Scientist: What surface does the binder cover on this target, the HP0268 domain-containing protein from Sulfurospirillum sp.?

Colleague: It covers a patch of β-strands and neighbouring loops that mixes hydrophobic and charged side chains. All structures and outcomes here are computed, and none has been tested experimentally.

Scientist: The target sequence is MKLKLAKENLVDSENETITLKDILNTLKQNGSAIYYFDNENAHKDLVELVEKLEDKDYSVYFEEVKFGLNDNDYIYEMHIL

The starting design, a 78-residue minibinder, is GKLERYVFLPGMRALSAKTEDGRIVRITREIDKDTNTAKFRIYYADDDDYIEVTLPASRTRFFFDKEKGTITFIPLPQ

Predicted starting complex, target first:
Amino acid sequence: MKLKLAKENLVDSENETITLKDILNTLKQNGSAIYYFDNENAHKDLVELVEKLEDKDYSVYFEEVKFGLNDNDYIYEMHIL
Amino acid sequence: GKLERYVFLPGMRALSAKTEDGRIVRITREIDKDTNTAKFRIYYADDDDYIEVTLPASRTRFFFDKEKGTITFIPLPQ
């Protein structure tokens, strides 16, 4: 599974992507991680990510965070402990 | 409480939030790269008056209370 990270700036740029494998490697090395995912990811894919992480005994906080007034002005915040 | 979680995206200089009764609260951010700090200006009313807060540049998140129209900056998640 390949996920889009939230853009690092407001300038027109392509999203960086990350895989489950990349996330697990970071968790193995650091013990925890925080990610911001673009709203273009399917919600079901992020729920699946949460389920896979919880199956590996991580605690996961997963929420939408807003950055503006429009319905599409949000990203996903994920804390993995 | 009716808290919404907000974030300043990288490069973002301004953000607006709206109360349940339709009031707009505007927040601006100016980054000082030399000190790695962010200067926020919060405009609670429909005028040019503001409250100014200086925080570490990494402080990008806040709760917005939709009923009161108040902003609470959230510390870094660690």
């Amino acid at each position: 599974m390949k996920l889009k990270l939230a853009k690092e700036n407001l300038v027109d740029s392509e999203n960086e992507t990350i895989t489950l494998k990349d996330i697990l490697n970071t968790l193995k090395q650091n013990g925890s991680a925080i990610y911001y995912f673009d709203n273009e990811n399917a919600h079901k894919d992020l729920v699946e990510l949460v389920e896979k992480l919880e199956d590996k005994d991580y605690s996961v906080y997963f929420e939408e965070v807003k950055f503006g007034l429009n319905d599409n002005d949000y990203i996903y915040e994920m804390h993995i402990l | 409480g009716k808290l919404e979680r907000y974030v300043f995206l990288p490069g973002m200089r301004a953000l607006s939030a709206k109360t349940e009764d339709g009031r707009i609260v505007r927040i601006t951010r100016e980054i000082d790269k030399d000190t790695n700090t962010a200067k926020f200006r919060i405009y609670y009313a429909d005028d040019d008056d503001y409250i100014e807060v200086t925080l570490p540049a990494s402080r990008t998140r806040f709760f917005f209370d939709k009923e009161k129209g108040t902003i609470t900056f959230i510390p870094l998640p660690q």

What happens with K to L at position 18 and R to Y at position 61?

Colleague: Predicted binding is reduced. Binder K18, in strand 2, only grazes target L69, but R61, in strand 6, forms a salt bridge with target E77. Tyrosine gives up that charge pairing, a possible cost, though the mutant has no reliable pose to inspect.

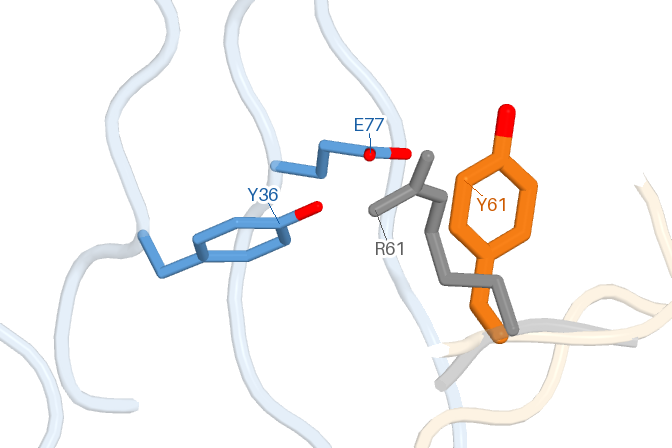
R to Y at binder position 61 near target Y36 and E77, with the old side chain gray, the new one orange and target residues blue. Only one of the repeated predictions is pictured each time, with dashes for its possible hydrogen bonds; a bond that most other predictions lack is treated as absent in the text.

Scientist: How about R to H at position 5, Y to D at 6, L to H at 9 and A to S at 17?

Colleague: Predicted affinity falls sharply. In the starting design, strand 1 residues R5 and Y6 lie against target V65 and K66, loop residue L9 meets target L10 and F67, and A17 brushes target L69. The mutant's placement is uncertain, but lost hydrophobic surface is a plausible cause.

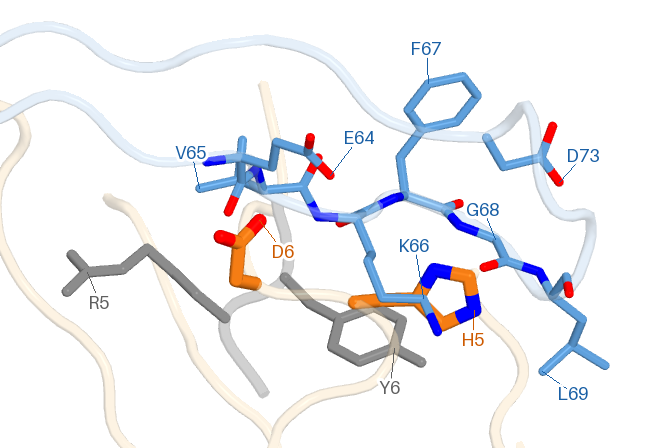
R to H at position 5 and Y to D at 6, overlaid on the earlier pose near target V65, K66 and F67.

Scientist: And L to W at position 9 with S to F at 16?

Colleague: That mutant underperforms in silico and cannot be placed with confidence. Binder L9 already fits against target L10 and F67, and S16, in strand 2, against target L69. Large rings may crowd either site.

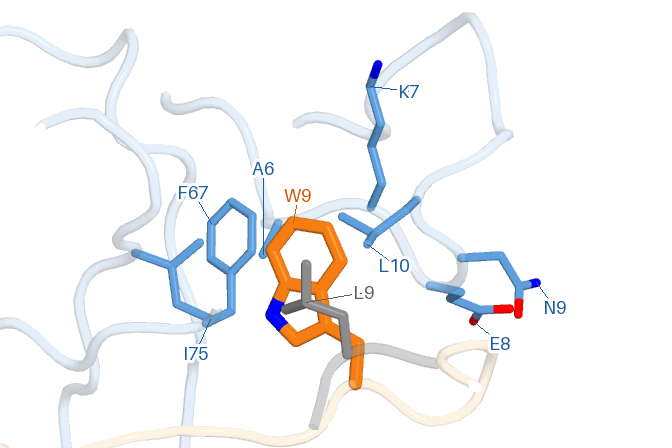
L to W at position 9 near target L10, F67 and I75.

Scientist: What about L to M at position 9, L to I at 15, K to F at 18 and I to F at 24?

Colleague: These are expected to reduce affinity. Binder L9 and L15 both contact target F67, while K18 and I24 skim target L69. All the new side chains are hydrophobic, so that alone seems insufficient, but without a dependable pose the cause stays open.

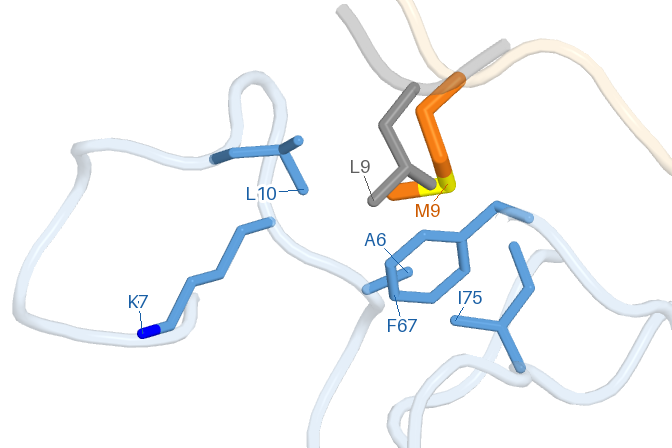
L to M at position 9 near target L10, F67 and I75.

Scientist: Suppose we take G to N at position 11 and S to N at 16?

Colleague: Predicted binding is improved, and this becomes the working design. Binder G11, in the loop, has no lasting contact, whereas N11 lightly touches target E8 and N9. N16 keeps serine's contact with target L69. An amide may suit the polar target loop, though either replacement could be responsible.

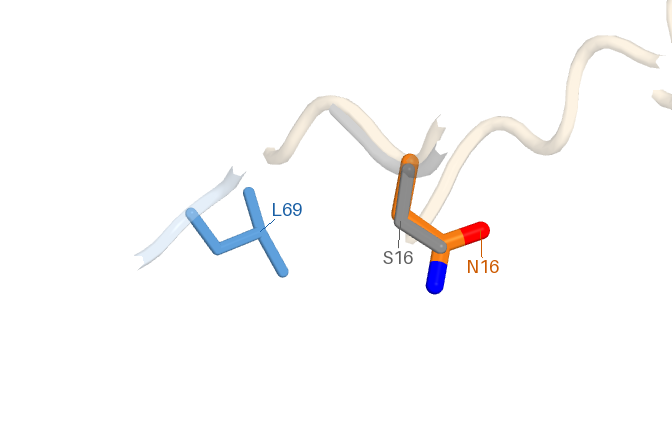
S to N at position 16 beside target L69.

Scientist: From there, V to W at position 7 and L to F at 15?

Colleague: The mutant underperforms badly in silico, with no trustworthy pose. Binder V7 sits against target V65 and I75 and makes a backbone hydrogen bond with target K66, while L15 meets target F67. Tryptophan could push the paired backbones apart, and phenylalanine adds further bulk.

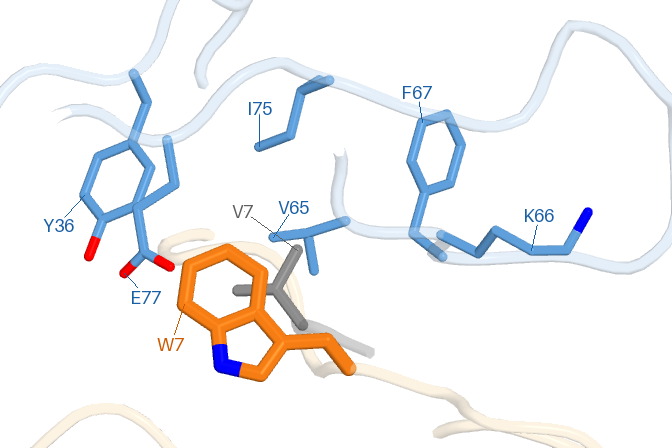
V to W at position 7 near target Y36, V65, K66 and I75.

Scientist: What of L to K at position 9, N to Q at 16, R to A at 61 and P to I at 77?

Colleague: Predicted affinity drops steeply. Binder N16 normally touches target L69, and loop residue P77 touches target H79. No clear pose emerges, but lysine would bring a charge to target L10 and F67, and alanine cannot pair with target E77.

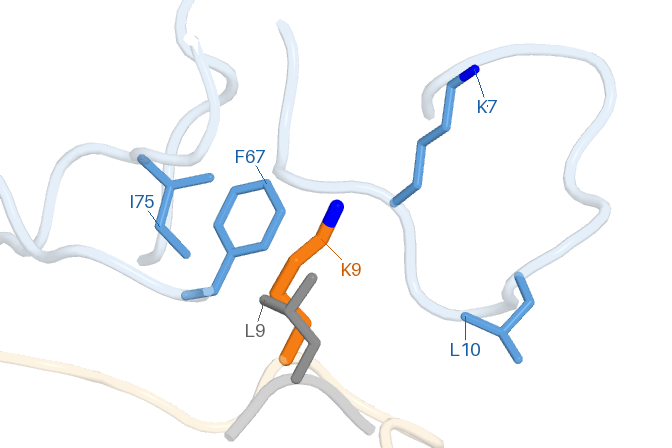
L to K at position 9 near target L10, F67 and I75.

Scientist: And E to Q at position 4, R to E at 5, V to Q at 7 and P to Y at 10?

Colleague: Predicted binding is greatly reduced, and the pose is unresolved. Binder E4 would lose its salt bridge with target K66, and P10 its fit against target E8. Glutamate at 5 could repel target E63, and glutamine at 7 would face hydrophobic V65 and I75 on the target.

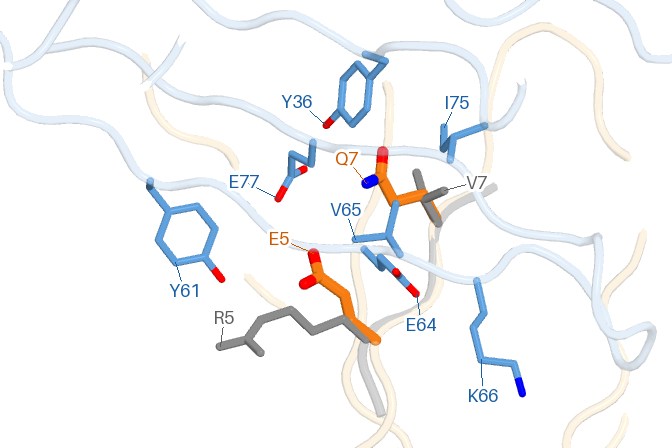
V to Q at position 7 and R to E at 5, overlaid on the earlier pose near target E64, V65 and I75.

Scientist: How does E to K at position 4 fare, with M to F at 12, A to E at 17 and L to D at 76?

Colleague: A large fall in affinity is predicted. Lysine would replace attraction to target K66 with repulsion, and a rigid ring would replace flexible binder M12 against target L10 and F67. Binder positions 17 and 76 put acids near target L69 and Y36. With no firm pose, these remain suspects.

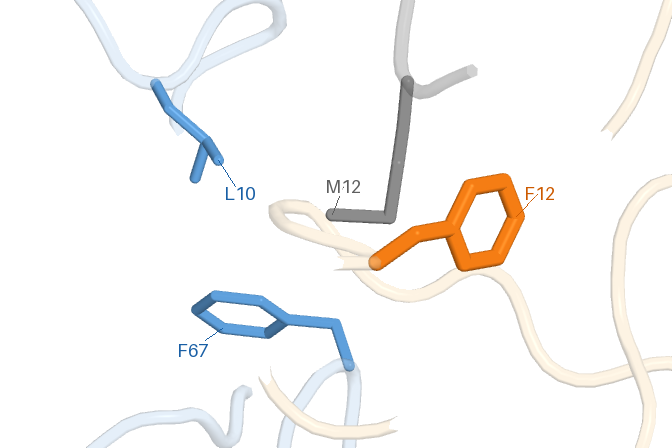
M to F at position 12, overlaid on the earlier pose near target L10 and F67.

Scientist: What about M to Q at position 12, L to I at 15, A to D at 45 and K to T at 68?

Colleague: This mutant outperforms the working design in silico and replaces it. Binder Q12 trades methionine's hydrophobic contacts for a hydrogen bond to the backbone of target F67, which may help fix the loop. I15 still meets F67, and loop positions 45 and 68 make no steady contact.

Elsewhere, binder Y6 gains target F67, V7 gains target Y36, and L9 shifts from target L10 to N9. Binder E4 loses its salt bridge, so that appears dispensable.

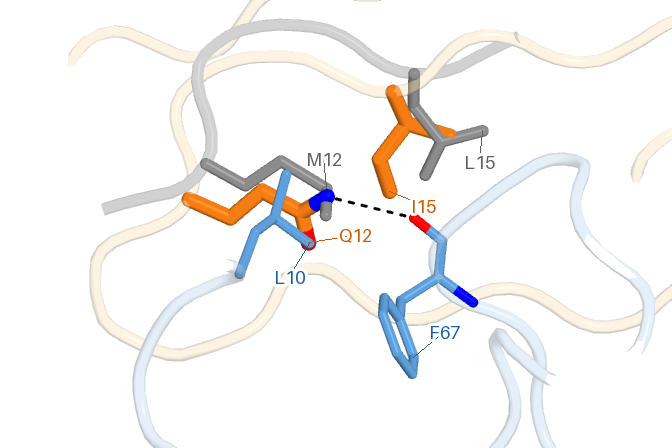
M to Q at position 12 and L to I at 15 near target L10 and F67.

Scientist: Then V to A at position 7, S to L at 58, T to V at 60 and R to N at 61?

Colleague: Predicted affinity rises, so all four carry forward. Binder A7 gives up target Y36 and I75 but keeps V65 and the backbone bond with K66, perhaps letting the strands sit more comfortably. N61 hydrogen-bonds to target E77 in place of the salt bridge, suggesting a neutral donor suffices. Binder positions 58 and 60 stay off the interface, and P77 loses target H79.

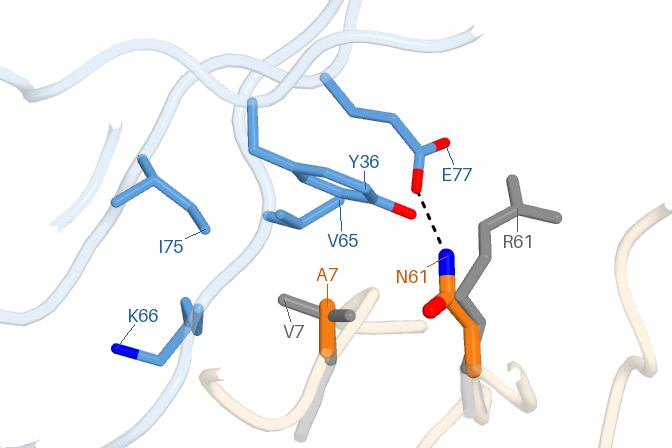
V to A at position 7 and R to N at 61 near target V65, K66 and E77.

Scientist: And F to I at position 63 with P to V at 75?

Colleague: The pair is expected to enhance affinity and joins the working design. These binder positions, in strands 6 and 7, have no stable target contact before or after, so contacts don't explain the gain. Both new residues favor β-strands and might steady the fold.

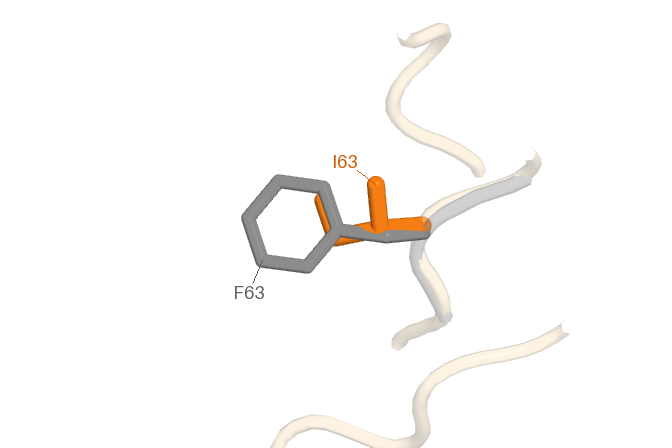
F to I at position 63, with no target residue close enough to draw.

Scientist: What follows from R to I at position 5 and A to L at 7?

Colleague: Predicted binding is much reduced, and the placement is unreliable. Binder R5 now forms a salt bridge with target E63, which isoleucine cannot make. Leucine may also crowd target V65, where binder A7 fits.

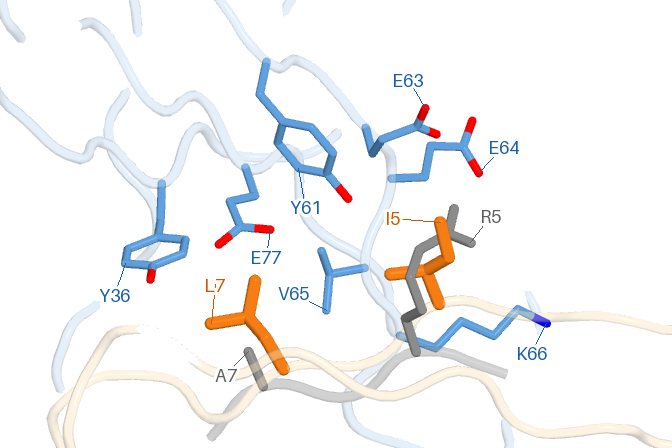
R to I at position 5 and A to L at 7 near target E63, V65 and K66.

Scientist: How about R to F at position 5 and Q to Y at 12?

Colleague: In silico it underperforms by a wide margin, without a convincing pose. Phenylalanine cannot pair with target E63, and tyrosine probably cannot reproduce glutamine's bond to the target F67 backbone.

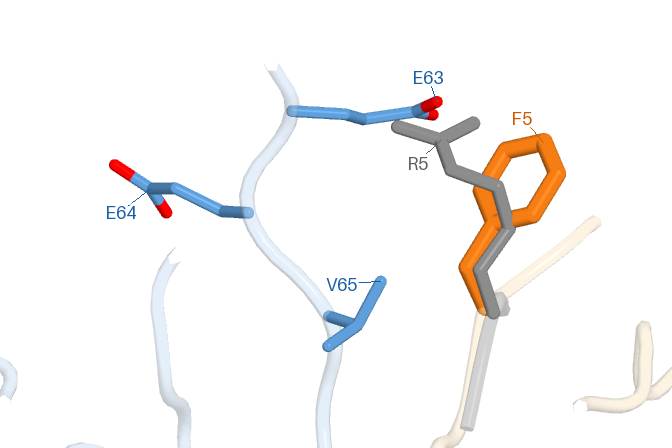
R to F at position 5 near target E63, E64 and V65.

Scientist: And Q to G at position 12, N to A at 16, R to A at 59 and L to P at 76?

Colleague: Predicted affinity falls a long way, and no pose is secure. Glycine removes the side chain bonding to target F67, and alanine at 16 offers target L69 less surface. Binder loop residues R59 and L76 only graze the region around target I34, so their role is unclear.

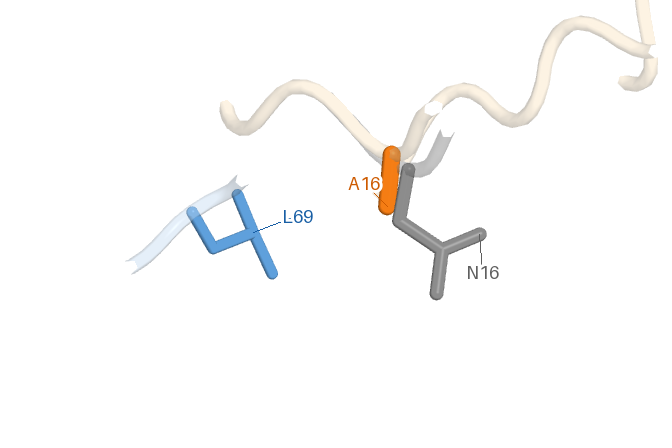
N to A at position 16 beside target L69.

Scientist: What about R to E at position 5 with Q to Y at 12?

Colleague: That is expected to reduce affinity greatly, again leaving the pose undetermined. Glutamate would face target E63 with a like charge. Both mutants carrying binder Y12 also lose R5, so the two effects cannot be separated.

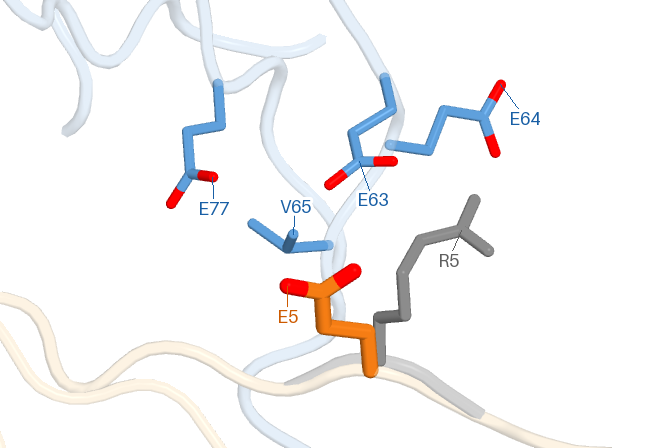
R to E at position 5, overlaid on the earlier pose near target E63, E64 and V65.

Scientist: Which design comes out best overall?

Colleague: The working design that gained I63 and V75. It has a confidently modelled interface and far outperforms the start in silico. Its sequence is GKLERYAFLPNQRAINAKTEDGRIVRITREIDKDTNTAKFRIYYDDDDDYIEVTLPALRVNFIFDKETGTITFIVLPQ

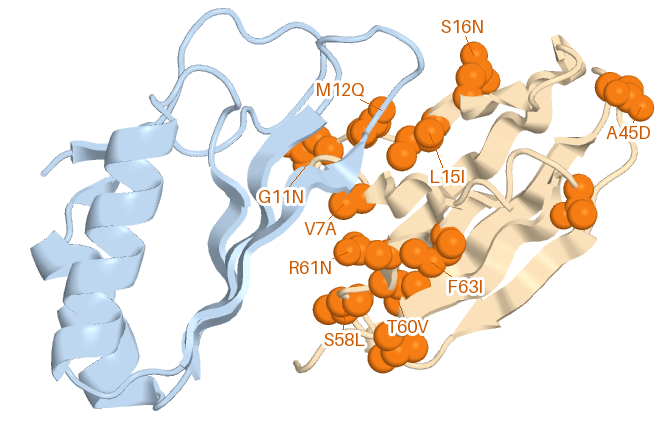
The final complex, with the target pale blue, the binder pale orange and side chains that differ from the start as orange spheres.

Scientist: So what does this target want from a binder?

Colleague: The predictions favor a strand that bonds to the target K66 backbone through binder positions 5 and 7, with arginine at 5 for target E63 and a small residue at 7 against target V65. Around target F67 they favor binder Y6, medium aliphatic side chains at 9 and 15, and glutamine at 12 to reach its backbone. Asparagines suit binder position 11, which ends up bonded backbone to backbone with target E8, position 16 beside target L69, and position 61 opposite target E77.

They disfavor extra bulk at binder positions 7, 9 and 12, polar residues at 9, and losing arginine at 5. Since the replacements come in groups, each preference is an inference.